# Minibinder variants against a phage gp6-like connector protein

The target was the phage gp6-like head-tail connector protein from Pseudoalteromonas.

Target sequence: MNFIRLESATQNALRLLKLETDDSIASVKPEIMAQLAFILACAQYEKNPREELSEGKVFTFGVLASRYFTAPIHNEFLANIDVIFEELLT

Starting binder sequence: SERERLVERLFRALLASLPGITPANMSEAEVRYIAAGLAPAADGDVRPRFLPEGRFRFVVGPRPPQ

The two are predicted to dock like this:
Amino acid sequence: MNFIRLESATQNALRLLKLETDDSIASVKPEIMAQLAFILACAQYEKNPREELSEGKVFTFGVLASRYFTAPIHNEFLANIDVIFEELLT
Amino acid sequence: SERERLVERLFRALLASLPGITPANMSEAEVRYIAAGLAPAADGDVRPRFLPEGRFRFVVGPRPPQ
């Protein structure tokens, strides 16, 4: 796992997410932010988020991002989400 | 298989926590993101297998080497 790449993509996703003020995403924004903050902390301590995740927990930030942040307007955000998953799944 | 049954249980629990998302209203991209999110709990490679009429299931394989 490339922790620098993971950190960078997660920081970018958080930055873009914080800029979104649309009421349509208000209900999901805190949940996505919480999961990305968890991943960022793991990357900064060079810990694998898959190993640090509590037993039985799952990542939902991907499906939430895909449902509420559509292309082409949110292409940069979704590209960072894809990089995060690429690192998590290797 | 045991891991596939686990994944299905987790998927149902996940849907209960995500109002407005159902198997019938998910796009292929969303199904792939769900599979990716379930992979840590399954300790494996989780992939969707798409079936006729917009149905799908999850298949669990070993984690990719390397």
């Amino acid at each position: 796992m490339n922790f620098i790449r993971l950190e960078s993509a997660t920081q970018n996703a958080l930055r873009l997410l914080k800029l979104e003020t649309d009421d349509s995403i208000a209900s999901v924004k805190p949940e996505i932010m919480a999961q990305l903050a968890f991943i960022l902390a793991c990357a900064q301590y060079e810990k694998n988020p898959r190993e640090e995740l509590s037993e039985g927990k799952v990542f939902t930030f991907g499906v939430l991002a895909s449902r509420y942040f559509t292309a082409p307007i949110h292409n940069e955000f979704l590209a960072n989400i894809d990089v995060i998953f690429e690192e998590l799944l290797t | 298989s045991e891991r596939e049954r686990l994944v299905e249980r987790l998927f149902r629990a996940l849907l209960a926590s995500l109002p407005g998302i159902t198997p019938a209203n998910m796009s292929e991209a969303e199904v792939r993101y769900i599979a990716a999110g379930l992979a840590p709990a399954a300790d494996g490679d989780v992939r969707p297998r798409f079936l006729p009429e917009g149905r799908f299931r999850f298949v669990v394989g070993p984690r990719p080497p390397q």

Every structure here was predicted, and every verdict on binding was computed from those models rather than measured.

Step 1. We begin with Leu14Phe, in the binder's first helix, where leucine rested against the target's Thr60. Computed binding went down relative to the starting design. The variant could not be placed reliably on the target, perhaps because there was too little room for an aromatic ring.

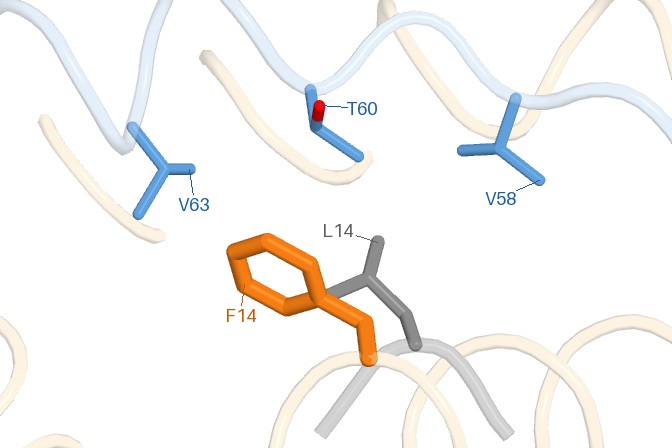
Leu14Phe near target Val58, Thr60 and Val63, with the old side chain in gray, the new one in orange and target residues in blue. Throughout, dashed lines are the polar contacts of just the one model drawn; the discussion ignores those that don't recur across predictions.

Step 2. Ile34Trp changed a residue in the binder's second helix that touched the target's Val63. This variant was predicted to bind worse. Its position on the target was uncertain, but tryptophan may have been too bulky to fit between the two helices.

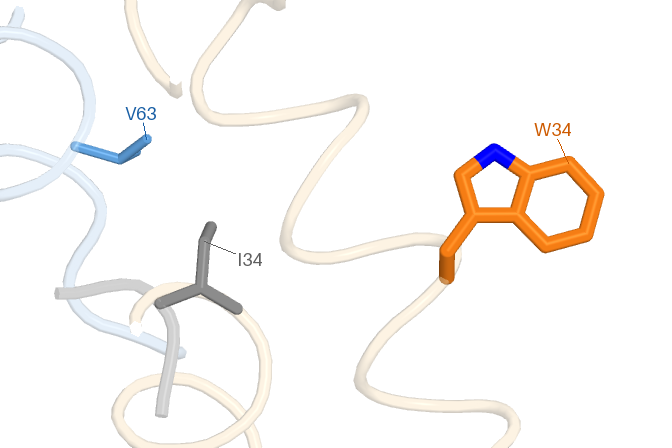
Ile34Trp, overlaid on the earlier design's pose, beside target Val63.

Step 3. Further along that helix, Gly37Thr added a side chain where the binder's backbone formed a hydrogen bond with the backbone of target Phe59. Predicted binding fell, and no dependable arrangement emerged. Glycine lets backbones approach closely, which a branched side chain could obstruct.

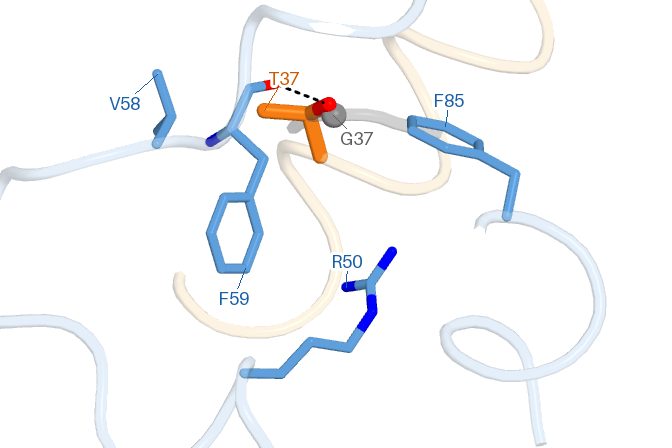
Gly37Thr with target Arg50, Val58, Phe59 and Phe85.

Step 4. Arg63His replaced a binder loop arginine that lay against the target's Arg50, despite their shared positive charge. Computed binding went down, leaving no trustworthy picture of the complex. Possibly the long side chain's packing was worth more than the repulsion cost.

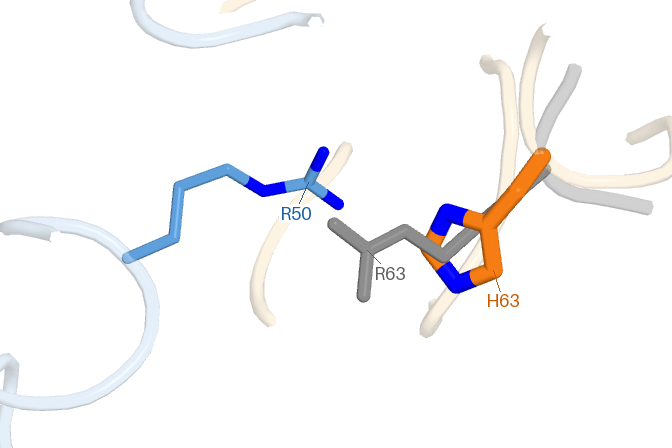
Arg63His beside target Arg50.

Step 5. Tyr33Ser took us back to the second helix. The tyrosine touched target Gly62, Val63, Ser66, Ile81 and Phe85, and formed a hydrogen bond with Asp82. The variant was predicted to bind far worse and had no well-defined placement. Serine kept a hydroxyl, but presumably could neither cover that surface nor reach the aspartate.

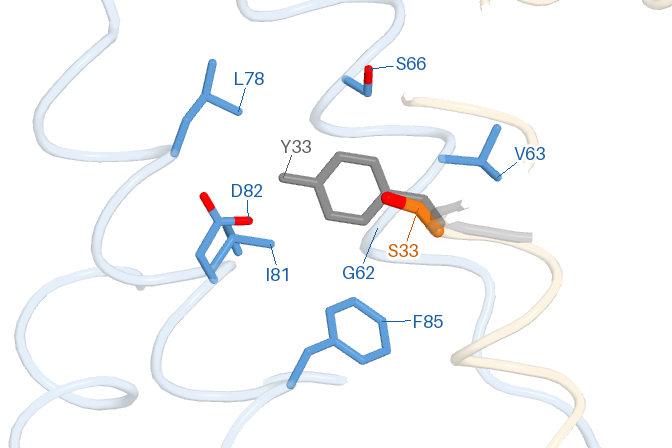
Tyr33Ser, overlaid on the earlier pose, with target Val63, Ser66, Ile81, Asp82 and Phe85.

Step 6. Ile21Val shortened a binder loop residue that leaned on the target's Arg67. Computed binding dropped. The model was too uncertain to show new contacts, though valine may have covered less of the arginine's hydrocarbon stem.

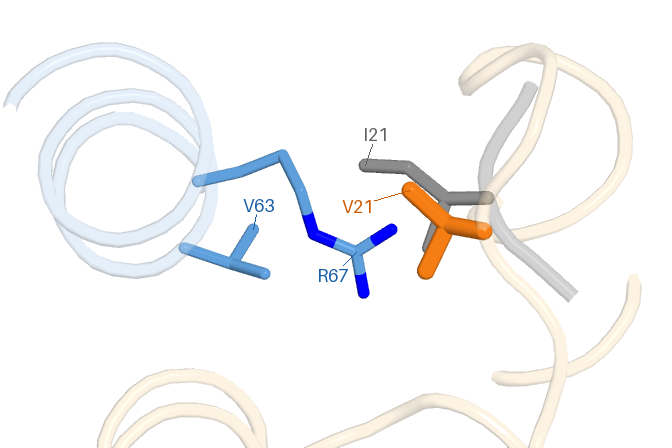
Ile21Val near target Val63 and Arg67.

Step 7. Glu30Gln neutralized a second-helix residue that sat against target Val63 and Arg67 and formed a salt bridge with the latter. Predicted binding fell sharply, and the binder had no clear position. Since glutamine is nearly the same shape, the missing negative charge was the likely cause.

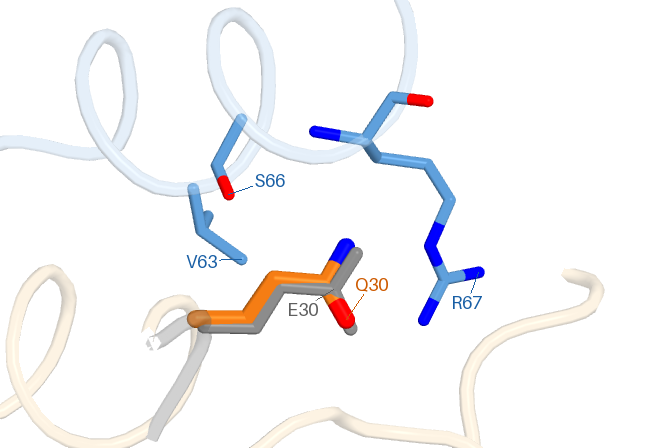
Glu30Gln, overlaid on the earlier pose, with target Val63, Ser66 and Arg67.

Step 8. Tyr33Lys put a positive charge in place of the ring that spanned target residues from Gly62 to Phe85 and bonded to Asp82. This design was predicted to bind far worse, with no reliable geometry. Lysine could in principle pair with the aspartate, but like serine it lacked the broad ring that this surface seemed to need.

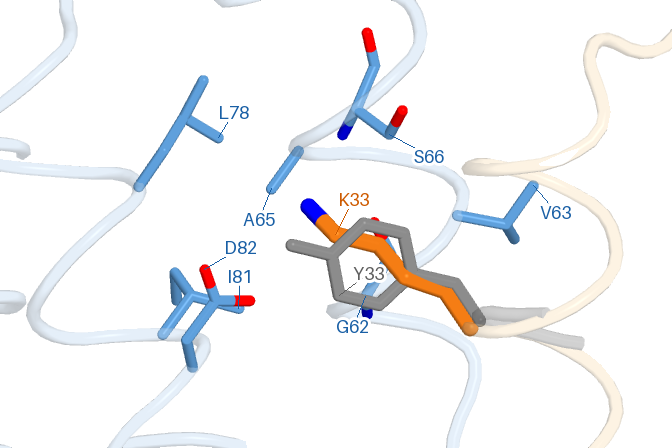
Tyr33Lys, overlaid on the earlier pose, with target Gly62, Ser66, Leu78, Ile81 and Asp82.

Step 9. Gly37Ala added just a methyl group where the binder's backbone met that of target Phe59. Computed binding went down, and the placement was again doubtful. Together with threonine, this suggested very little space at position 37. The starting sequence was still the best design so far.

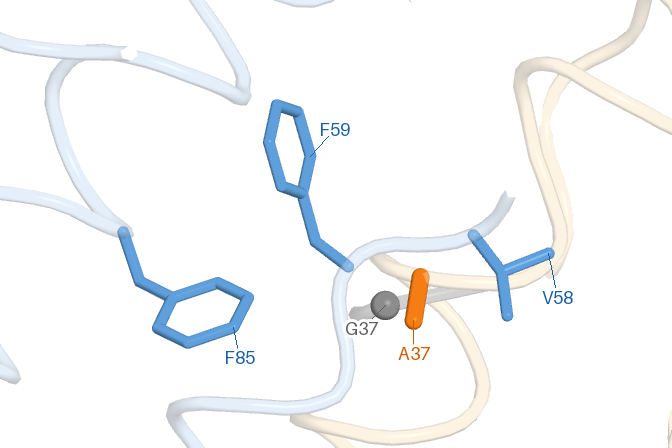
Gly37Ala with target Val58, Phe59 and Phe85.

Step 10. Leu14Thr put a smaller, polar residue where the first helix's leucine met target Thr60. The variant was predicted to bind far better and became the best design so far. Threonine only grazed target Val58 and Thr60, so its contacts did not explain the gain. Relief of crowding would fit both this result and that of phenylalanine.

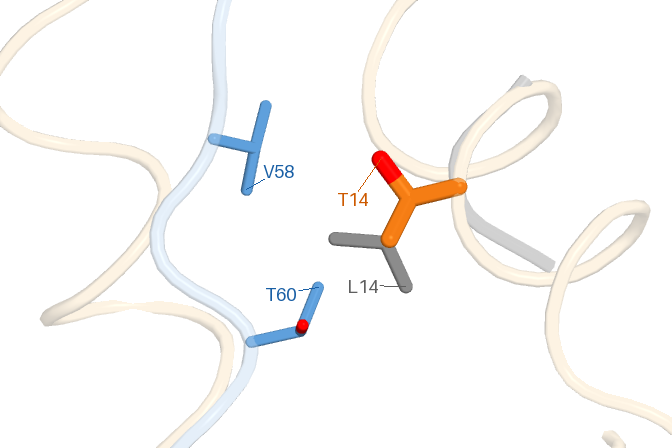
Leu14Thr beside target Val58 and Thr60.

Step 11. With Thr14 carried forward, Pro40Ile replaced a second-helix proline that touched target Arg50, Leu53 and Phe59. Computed binding went up substantially, making this the best design so far and the base for the following edits. Isoleucine kept Arg50 and Phe59, left Leu53, and reached the target's Phe85, Leu88 and Leu89. Elsewhere, binder Leu10 gained contact with target Gly56 and Val58, and binder Leu18 with target Thr60. Backbone hydrogen bonds from binder Gly37 to target Phe59 and from binder Gly44 to target Arg50 disappeared. Filling the hydrophobic patch probably outweighed those losses, and removing proline may also have eased the helix.

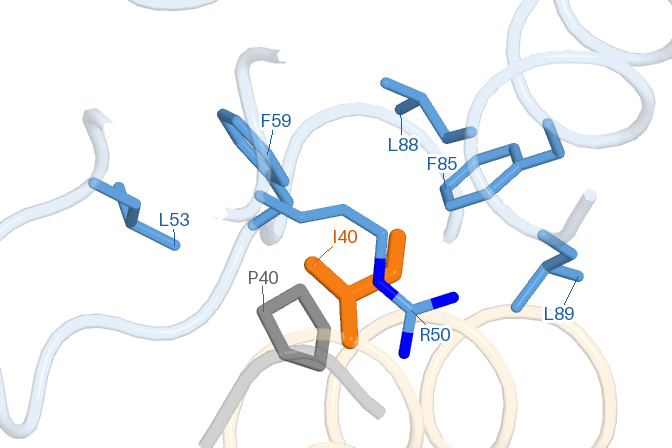
Pro40Ile with target Arg50, Leu53, Phe59, Phe85, Leu88 and Leu89.

Step 12. Ile21Tyr enlarged the loop residue resting on target Arg67. Predicted binding was about the same, and the edit was not kept. Tyrosine touched target Val63, Leu64 and Arg67 and formed a hydrogen bond with the backbone of Val63. Isoleucine may already have supplied the useful coverage that valine lacked.

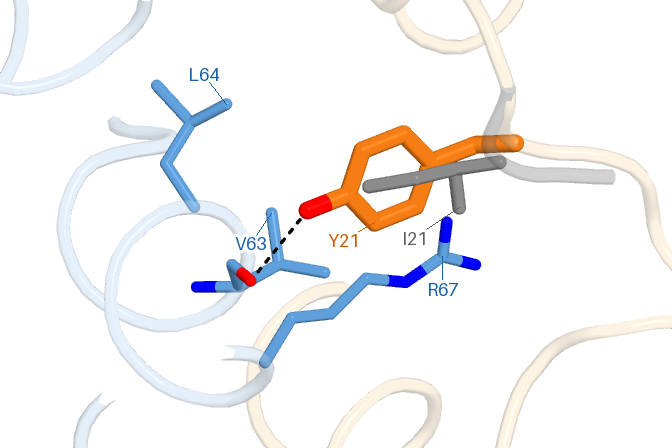
Ile21Tyr with target Val63, Leu64 and Arg67.

Step 13. Glu30Phe substituted an aromatic ring for the glutamate that touched target Val63 and paired with Arg67. Computed binding went down steeply, and no credible complex emerged. As with glutamine, the loss of the salt bridge was a plausible reason, perhaps compounded here by bulk.

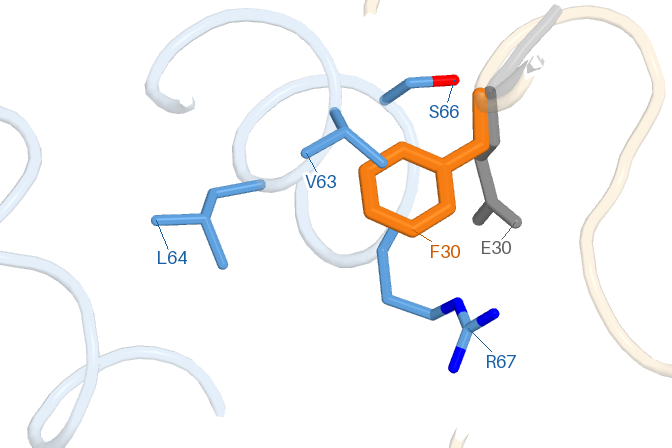
Glu30Phe, overlaid on the earlier pose, with target Val63, Leu64, Ser66 and Arg67.

Step 14. Ala39Lys changed a second-helix residue whose backbone accepted a hydrogen bond from target Arg50. The variant was predicted to bind far worse. Lysine touched target Leu89, but that bond was gone, and binder Arg63 lost its contact with target Arg50 and its hydrogen bond to the backbone of Thr90. Another positive charge near Arg50 may have unsettled this whole corner.

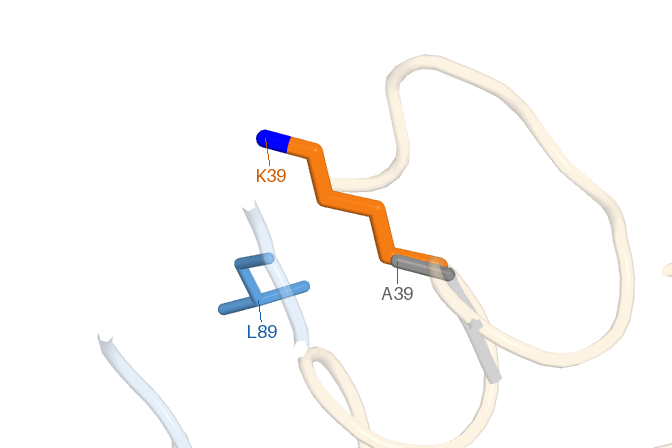
Ala39Lys beside target Leu89.

Step 15. Met26Gln altered a binder loop residue that only brushed target Val63 and Arg67. Computed binding dropped a long way, and the binder's placement became uncertain. Such faint contacts did not account for the loss. Methionine might instead have supported the loop that faced Arg67.

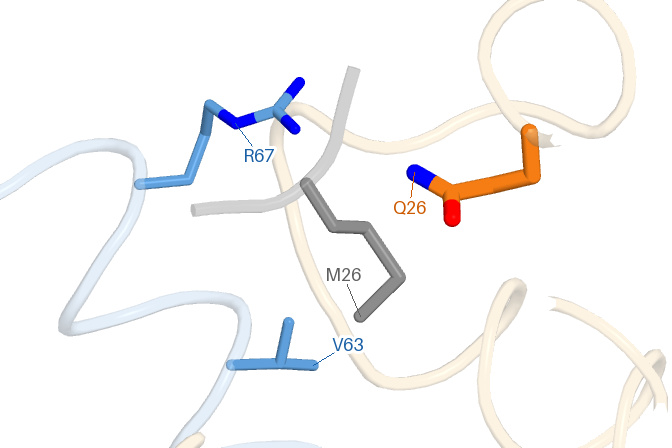
Met26Gln, overlaid on the earlier pose, near target Val63 and Arg67.

Step 16. Ala41Gln lengthened a second-helix side chain that sat against target Val58. This design was predicted to bind worse. Yet glutamine touched target Lys57 and Val58 and formed hydrogen bonds with the backbones of Ser54 and Lys57. Those bonds may not have repaid the cost of confining a long polar side chain and stripping away its water.

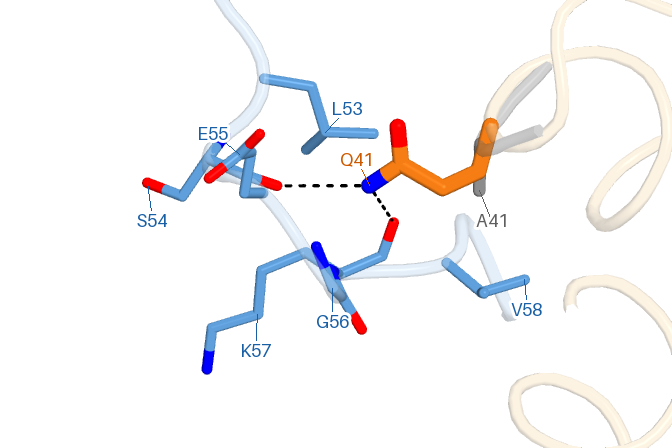
Ala41Gln with target Ser54, Lys57 and Val58.

Step 17. Ala36Met extended the second-helix residue lying against target Phe85. Computed binding held roughly steady, so alanine stayed. Methionine reached target Leu89 as well as Phe85, but the cost of ordering its flexible chain may have offset the added packing.

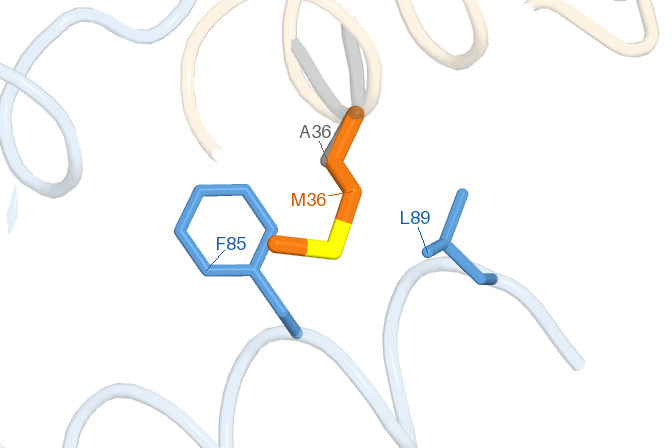
Ala36Met beside target Phe85 and Leu89.

Step 18. Ala41Ser added a hydroxyl to the alanine touching target Val58. Predicted binding was essentially unchanged, and the best design so far stood. Serine traded that contact for a hydrogen bond to the backbone of target Lys57, while binder Ala39 lost its bond to target Arg50. Its small size may explain why it was tolerated better than glutamine.

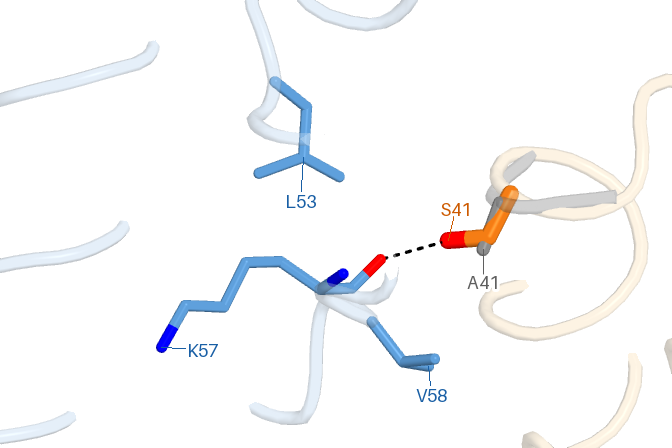
Ala41Ser with target Leu53, Lys57 and Val58.

The best design overall carried Leu14Thr/Pro40Ile. It was predicted to bind far better than the start, and its interface was modelled with confidence.

Final binder sequence: SERERLVERLFRATLASLPGITPANMSEAEVRYIAAGLAIAADGDVRPRFLPEGRFRFVVGPRPPQ

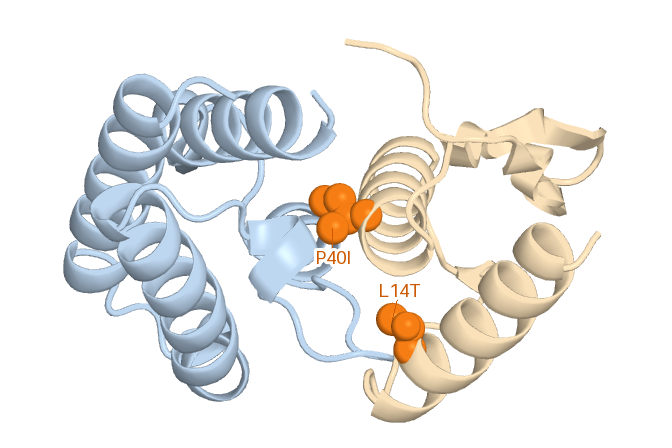
The final complex, with the target in pale blue, the binder in pale orange and the Leu14Thr/Pro40Ile side chains as orange spheres.

So what did this target want from a binder? The predictions favored a helix presenting three things: tyrosine at 33 to span target Val63 and Phe85 and bond to Asp82, negatively charged glutamate at 30 to pair with target Arg67, and hydrophobic isoleucine at 40 to meet target Phe59, Phe85, Leu88 and Leu89. Binder Gly20 and Asn25 added hydrogen bonds to Arg67, and binder Asp43 formed a salt bridge with target Arg50, though none was tested by an edit.

Around that core, the predictions favored small residues: threonine at 14, glycine at 37, alanine at 39, and alanine or serine at 41. They also favored keeping the binder's Met26, Ile34 and Arg63, and at least isoleucine's bulk at 21. They argued against phenylalanine at 14, tryptophan at 34, lysine at 39, and giving up the charge at 30 or the ring at 33. Extra contacts alone, as at 21, 36 and 41, did not raise predicted binding.